# Minibinder variants against a Terrabacteria group nuclease

The target was a nuclease from the Terrabacteria group, possibly a single domain of it.

Target sequence: MSRTISSTVHPIQRCMAASNPAAWWDGLVIDADGAKVTVALLNGTTVELRVVGPAVDIAVGEPVAYHPVAELLSAAAITTTARAA

Starting binder sequence: SEEEIRAMKRARVSELIKNNLKAIKIIYDDLVDTYDNDDEVSLEQFIEFVKKQPKLSKREKKDVILFLKLIDALQ

Modelled complex:
Amino acid sequence: MSRTISSTVHPIQRCMAASNPAAWWDGLVIDADGAKVTVALLNGTTVELRVVGPAVDIAVGEPVAYHPVAELLSAAAITTTARAA
Amino acid sequence: SEEEIRAMKRARVSELIKNNLKAIKIIYDDLVDTYDNDDEVSLEQFIEFVKKQPKLSKREKKDVILFLKLIDALQ
């Protein structure tokens, strides 16, 4: 296993998310500026996330899911690493 | 069969995560804090990182190392 930590999604993250599916939180993107994405979660909270990796085309208004333990942000087209700022 | 062996490995991975999620998260977070986003980390470097983690018990280190070897083999 020889990979950059900055690869879009590490196998460890996939395993953590698969083992804890209840930790996914649904939300909507309310702001997106480069690597900075702000998500309004359905639980009523807002999280500001730093997306890691290549430029990601996530649009304002897009429905997403956020896994805070595995540090994943999942949209219709892709899943990527997202860390709370 | 090869498919049976892979299925056994996946089942073992699921068991290891279930029993060691907190330890695996500790290692993952510590790696993220230690290495730059552009760094490549080999399996051997991962294993050495786990061995040096003072927060993990001897059993947790053994389990996390096995977990890392299995996910590497399943790639």
């Amino acid at each position: 296993m020889s990979r950059t930590i900055s690869s879009t999604v590490h196998p460890i993250q996939r395993c953590m998310a698969a083992s804890n599916p209840a930790a996914w939180w649904d939300g909507l993107v309310i702001d997106a500026d480069g690597a900075k994405v702000t998500v309004a979660l359905l639980n009523g909270t807002t999280v500001e996330l730093r997306v890691v990796g290549p430029a990601v085309d996530i649009a304002v208004g897009e429905p997403v899911a956020y896994h805070p333990v595995a540090e994943l942000l999942s949209a219709a087209a892709i899943t990527t690493t997202a860390r709370a700022a | 069969s090869e498919e049976e062996i892979r299925a056994m490995k996946r089942a073992r991975v699921s068991e290891l995560i279930k029993n060691n999620l907190k330890a695996i998260k500790i290692i993952y977070d510590d790696l993220v804090d230690t290495y730059d986003n552009d760094d490549e980390v080999s399996l051997e470097q991962f294993i050495e990182f786990v061995k040096k983690q003072p927060k993990l018990s001897k059993r947790e280190k053994k389990d996390v190392i096995l977990f890392l070897k299995l996910i590497d083999a399943l790639q």

All structures and binding effects here were predicted by computation, and only experiments could confirm them.

## 1. I24Y

The starting binder served as the first template. I24Y enlarged a residue in its first helix that rested against target M16. The calculation strongly disfavored the design. No reliable binding geometry emerged, which suggested that a long, rigid tyrosine fit poorly in the space beside that methionine.

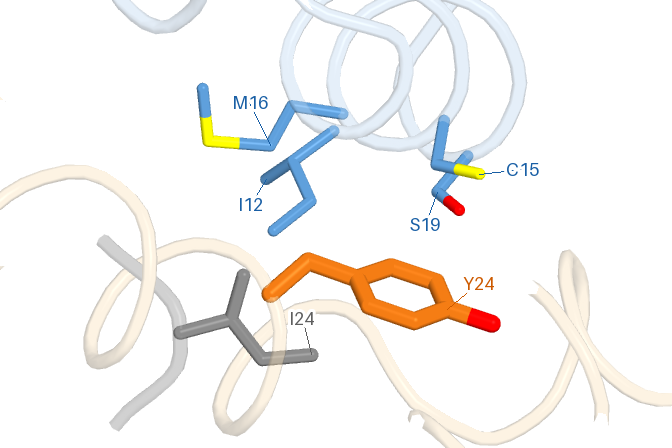
I24Y near target I12, C15, M16 and S19, with the old side chain in gray, the new one in orange and target residues in blue. Throughout, dashed lines are the polar contacts of just the one model drawn; only those that persist from model to model count as bonds in the text.

## 2. V32I

V32I added one carbon to a helix 1 valine that lay against target R83. This design came out far behind in the prediction, and its placement on the target was uncertain. Both side chains are branched and nonpolar, so a shortage of room was the likeliest cause.

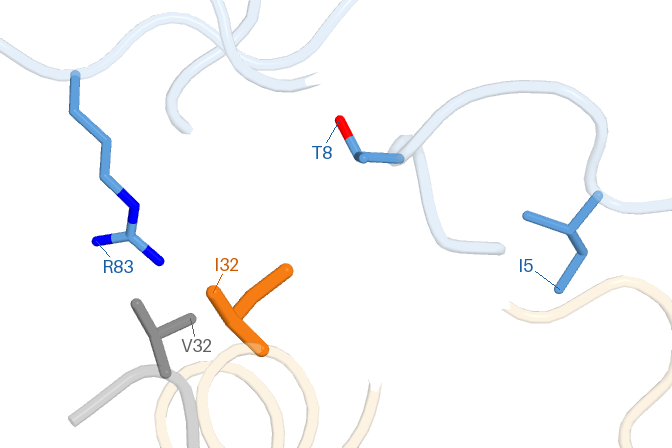
V32I with target I5, T8 and R83.

## 3. I24G+K25A+D72N

This design combined I24G+K25A+D72N. Binder I24 and K25 both touched target M16, and K25 also lay along target V69 and hydrogen-bonded to its backbone. In helix 3, D72 met target M1 and hydrogen-bonded to its backbone.

The combination was heavily disfavored and gave no dependable complex. Cutting back adjacent side chains probably uncovered the target's M16, and glycine may have loosened the helix, but no single mutation could be blamed.

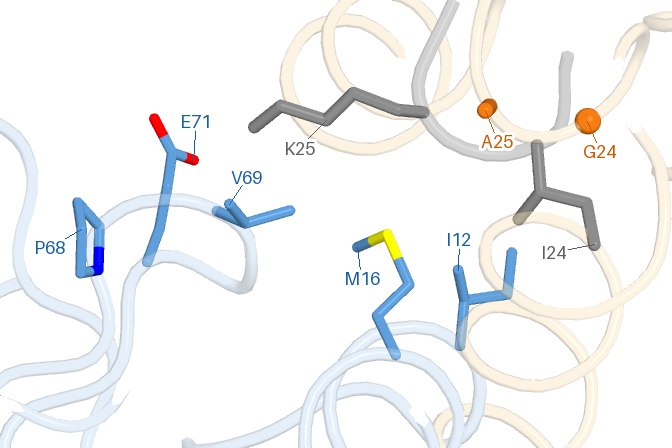
I24G+K25A laid onto the template's pose, with target I12, M16, P68, V69 and E71.

## 4. N37S

N37S shortened a binder loop residue that contacted target V52. The prediction put it behind the template. The new interface could not be modelled with confidence; serine may have been too short to keep the contact that the loop made in this pose.

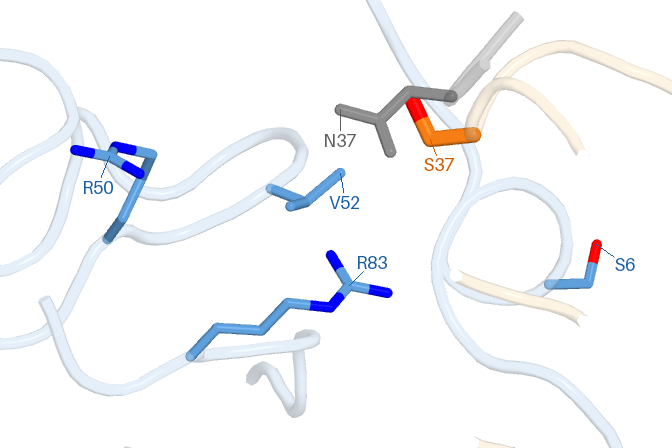
N37S beside target S6, R50, V52 and R83.

## 5. Y28N

Y28N placed a small amide in helix 1. The tyrosine had nestled among target I12, Q13, M16 and E71, with hydrogen bonds to Q13, E71 and R83. The design fell far behind in the calculation, leaving no trustworthy pose. Asparagine can form hydrogen bonds, but it presumably lacked both the reach and the broad nonpolar face of the ring.

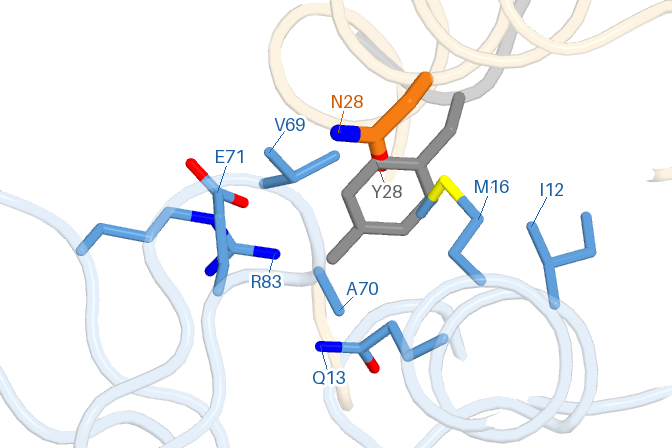
Y28N superimposed on the template's pose, with target I12, Q13, M16, V69, A70, E71 and R83.

## 6. I17T

I17T put a smaller, more polar residue where helix 1 met target C15 and S19. The calculation favored it, and it became the template. Threonine kept the same partners. Its methyl and hydroxyl groups may have suited this partly polar patch better than the bulkier isoleucine, although no new hydrogen bond appeared.

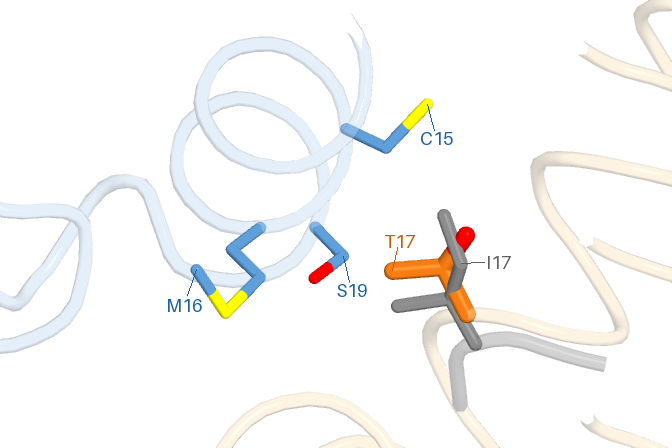
I17T facing target C15, M16 and S19.

## 7. T17Y

T17Y exchanged the new threonine, which touched target C15 and S19, for an aromatic residue. The result was disfavored by a wide margin, and the binder found no well-defined position. Since tyrosine also carries a hydroxyl, its size seemed the more probable difficulty, especially so close to the target's helix.

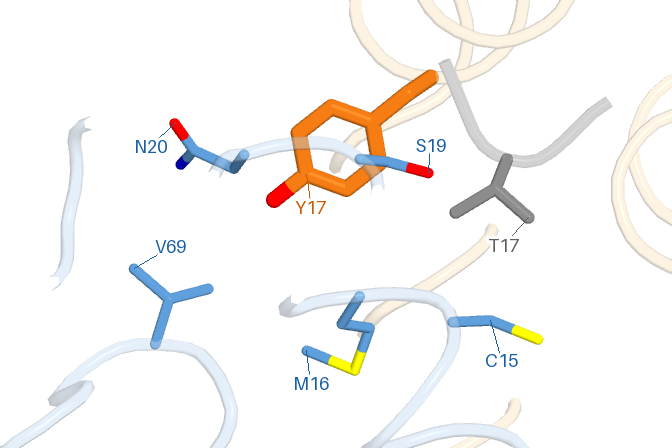
T17Y with target C15, M16, S19, N20 and V69.

## 8. F67Y

F67Y added a hydroxyl to a helix 3 ring that sat against target I12 and C15. In the prediction, the design trailed far behind the template, with an interface too uncertain to interpret. The hydroxyl may have crowded this nonpolar site or been buried without a hydrogen-bonding partner.

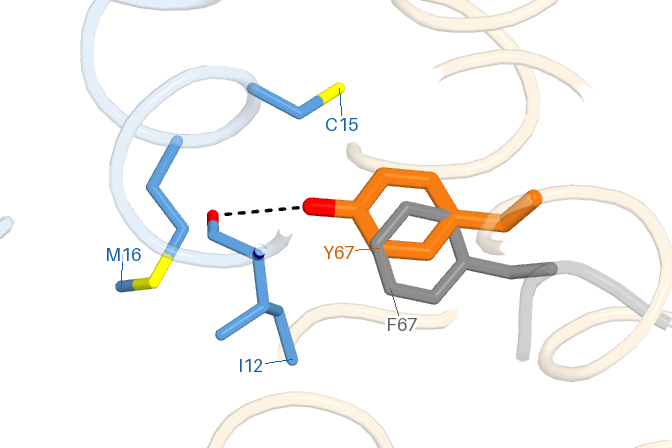
F67Y next to target I12, C15 and M16.

## 9. D36E

D36E lengthened an acidic binder loop residue that only grazed target I5. The design came out about level with the template and was not carried forward. Glutamate made no lasting contact, and binder Q75 lost its contact with target P11. Keeping the same charge at the fringe of the interface apparently mattered little.

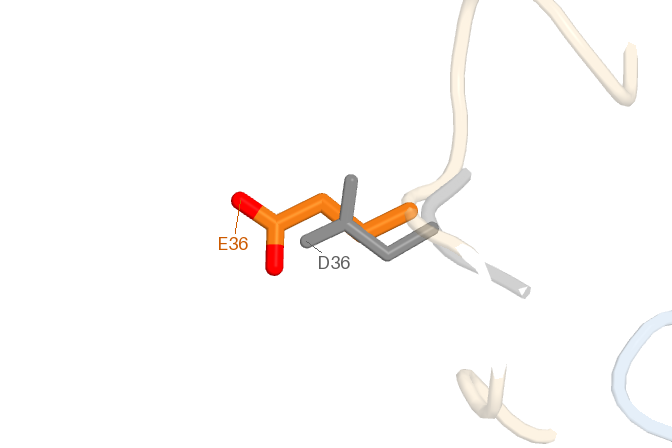
D36E, with no target residue near enough to be drawn.

## 10. D39N

D39N removed the charge from a binder loop residue that brushed target T4, I5 and S6. It came out ahead in the prediction and joined I17T in the template.

The pose shifted, bringing N39 into light contact with target S7, T8, V9 and H10. Binder N37 left target V52, and binder Q75 left target P11. A neutral amide, which can donate hydrogen bonds as well as accept them, may have sat more comfortably along this target loop, but such faint contacts did not fully explain the gain.

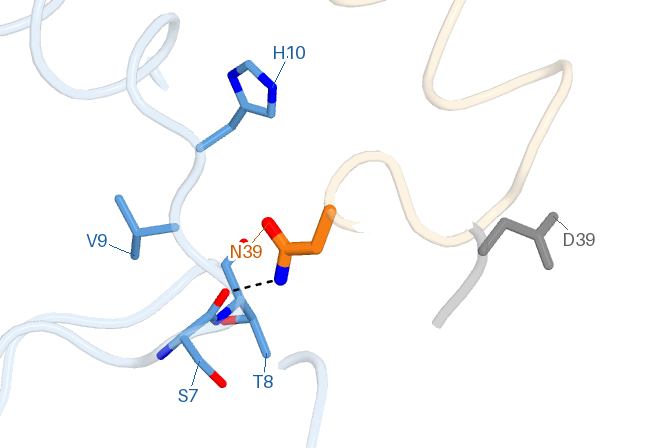
D39N with target S7, T8, V9 and H10, the previous binder laid onto the new pose.

## 11. D38V

D38V replaced the neighboring loop aspartate, which had no stable contact with the target. The calculation favored this design, making it the next template. V38 settled against target H10, and binder Q75 regained target P11. The valine probably gave the histidine ring a nonpolar surface to lean on, whereas aspartate would tend to stay in water.

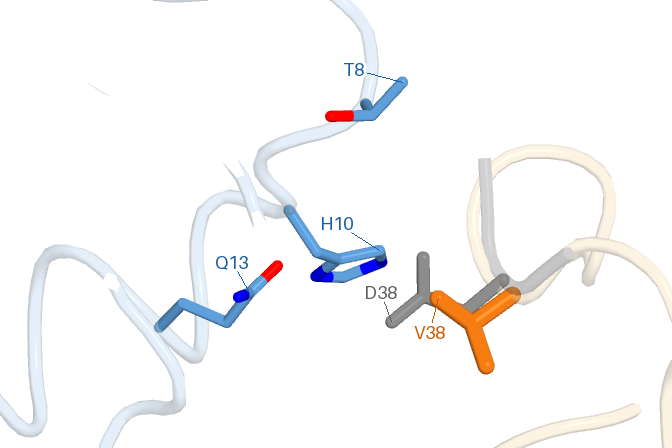
D38V near target T8, H10 and Q13.

## 12. Y28M+V38S+I71R

Y28M+V38S+I71R altered separate parts of the binder. Y28 lay on target I12 and M16 and hydrogen-bonded to Q13, E71 and R83; V38 touched target H10; and I71, in helix 3, touched target I12.

The design was strongly disfavored, and no credible complex was obtained. Loss of the ring, a more polar loop and a charge beside a nonpolar patch were all plausible costs that could not be separated.

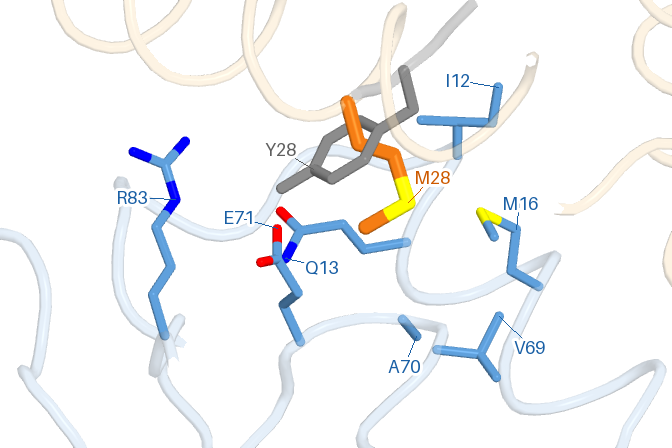
Y28M among target I12, Q13, M16, V69, A70, E71 and R83.

## 13. Y28G

Y28G removed the side chain that spanned the target's nonpolar I12 and M16 and its polar Q13, E71 and R83. The prediction placed the design far behind and could not settle on a binding mode. Glycine likely left a hollow in the middle of the interface and may also have destabilized helix 1.

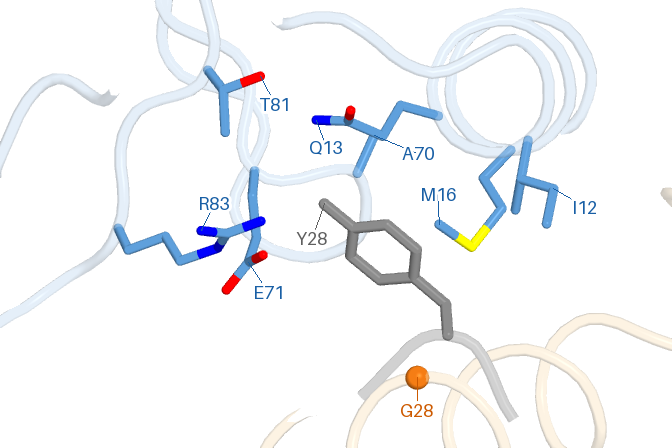
Y28G laid onto the template's pose, with target I12, Q13, M16, A70, E71, T81 and R83.

## 14. Y28W+N39H+F46M

Next came Y28W+N39H+F46M. In the template, Y28 covered target I12 and M16 while hydrogen-bonding to Q13, E71 and R83. Binder N39 hydrogen-bonded to the backbone of target T8, and F46, in helix 2, contacted target H10 and I12. The calculation found the design roughly equivalent, so the template stayed.

W28 lay against target H10, I12, Q13 and M16 but kept a hydrogen bond only to E71. H39 bonded to the backbone of target S7 and T8 and touched T8 and H10, while M46 just reached target I12. Another large aromatic thus seemed tolerable at position 28, though gains and losses among the mutations may have cancelled.

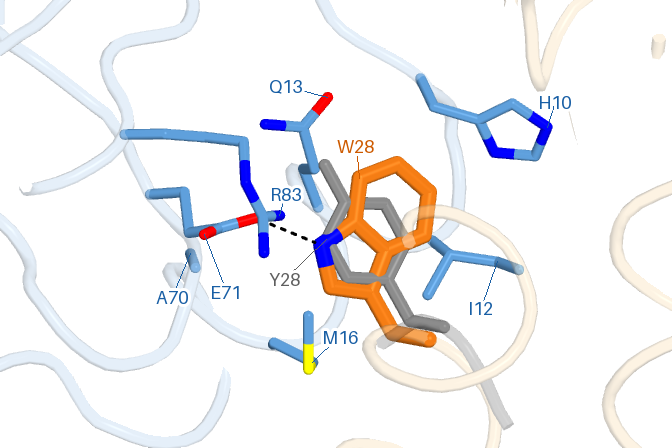
Y28W with target H10, I12, Q13, M16, A70, E71 and R83.

## 15. V32D

V32D introduced a negative charge where the binder's valine met target R83. It came out far behind in the prediction.

D32 formed a salt bridge with that arginine, but it also sat near the negatively charged target E71. Binder Y28 lost its hydrogen bonds to target E71 and R83, along with its packing against E71. Repulsion and the disturbed tyrosine network probably outweighed the new ion pair.

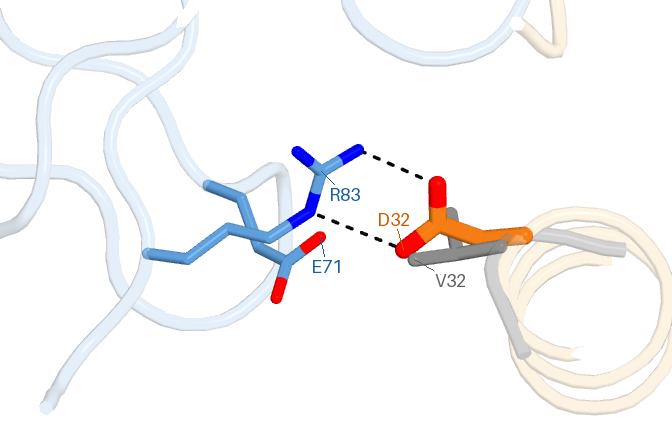
V32D beside target E71 and R83.

## 16. Q75I

Q75I made the binder's last residue, which rested on target P11, nonpolar. The calculation disfavored the mutation. Isoleucine still touched the proline, so the contacts did not account for the result. A polar side chain may simply have suited the chain's end better than one this hydrophobic.

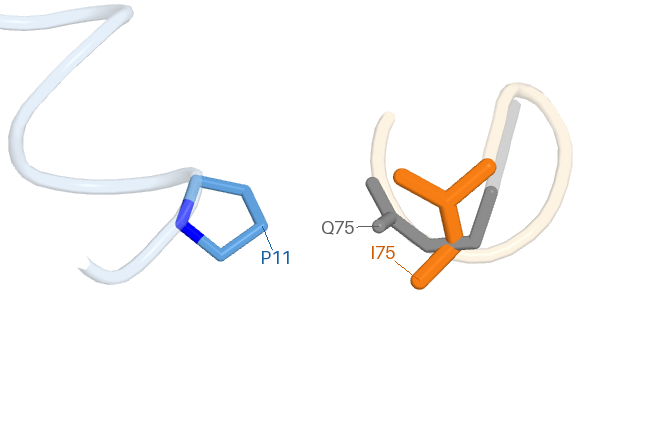
Q75I with target P11.

## 17. E3K+N37D+F46M

In E3K+N37D+F46M, the first two mutations fell on binder residues with no persistent target contact, in helix 1 and the loop. F46 touched target H10 and I12. The design was favored by the calculation, and all three mutations entered the template.

K3 and D37 likewise found no steady partner on the target. M46 kept only the H10 contact, and binder I71 gained one with target P11. Flexible methionine may have let helix 3 settle closer, or the charge changes may have helped indirectly; none of the mutations was tested alone.

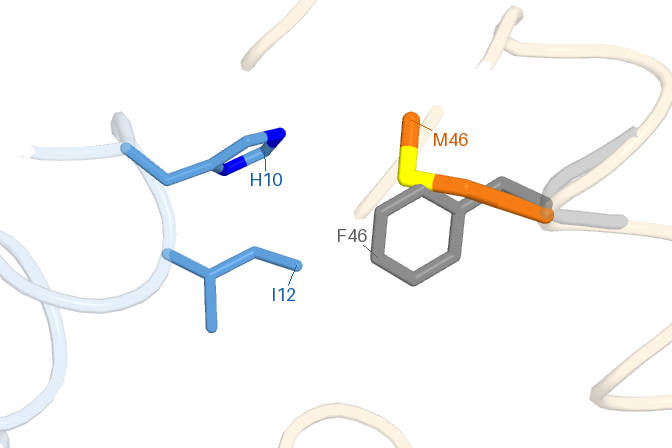
F46M near target H10 and I12.

## 18. Q75V

Q75V put a short branched residue in place of the terminal glutamine that contacted target P11. The prediction was essentially a tie, and glutamine was retained. Valine had no consistent contact with the target, suggesting that this terminal interaction contributed little to predicted binding.

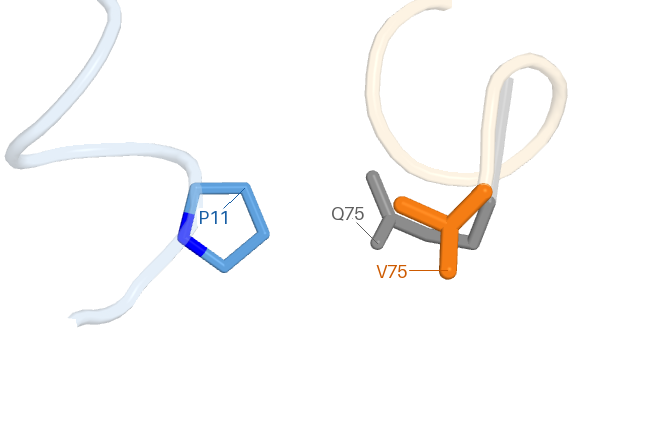
Q75V with target P11.

## 19. I24F

I24F substituted an aromatic ring for the binder isoleucine lying against target M16. This design finished behind the template in the calculation. F24 reached both M16 and I12 on the target, but binder L68 and I71 lost their hold on I12. The ring appeared to gain its contact at the expense of helix 3, in keeping with the crowding inferred for I24Y.

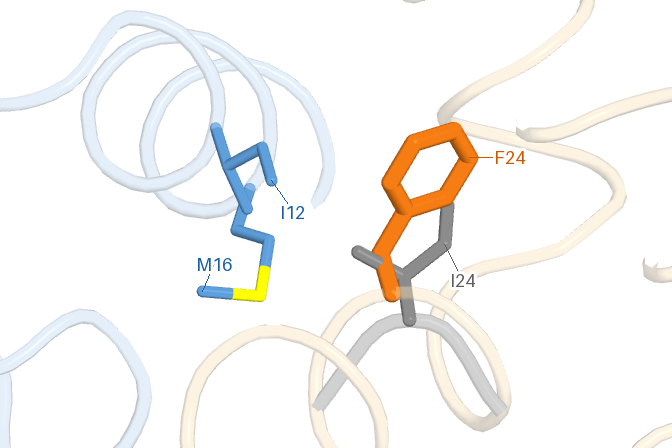
I24F alongside target I12 and M16.

## The final design and the target's preferences

Design 17 was the best overall, carrying E3K+I17T+N37D+D38V+D39N+F46M. It came out far ahead of the starting binder in the prediction, with a confidently modelled interface.

Final binder sequence: SEKEIRAMKRARVSELTKNNLKAIKIIYDDLVDTYDDVNEVSLEQMIEFVKKQPKLSKREKKDVILFLKLIDALQ

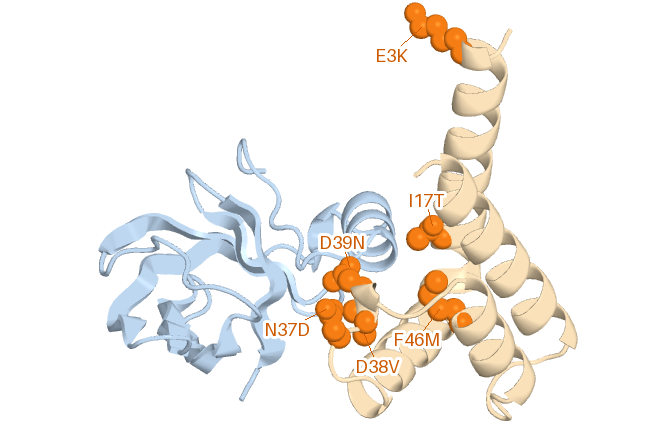
The whole final complex, with the target in pale blue, the binder in pale orange and side chains that differ from the start as orange spheres.

The predictions favored a close-fitting nonpolar surface around target I12, C15 and M16, supplied by binder L21, I24, F67, L68 and I71, with K25 hydrogen-bonded to the backbone of target V69. At the center they favored a large aromatic at binder position 28. Tyrosine linked that nonpolar patch to target Q13, E71 and R83, and tryptophan was tolerated in one combination. Around this core, the preferred binder residues were a small threonine at 17, a compact valine at 32, and a nonpolar valine at 38 beside a neutral asparagine at 39, facing the target loop around T8 and H10.

The calculations argued against aromatic bulk at binder positions 17 and 24, a hydroxyl on F67, a small residue at 28 and isoleucine at 32 or 75. They also disfavored an acid at 32, close to target E71. Overall, they favored preserving the Y28 network and the packing around target I12 over adding new contacts that disturbed them.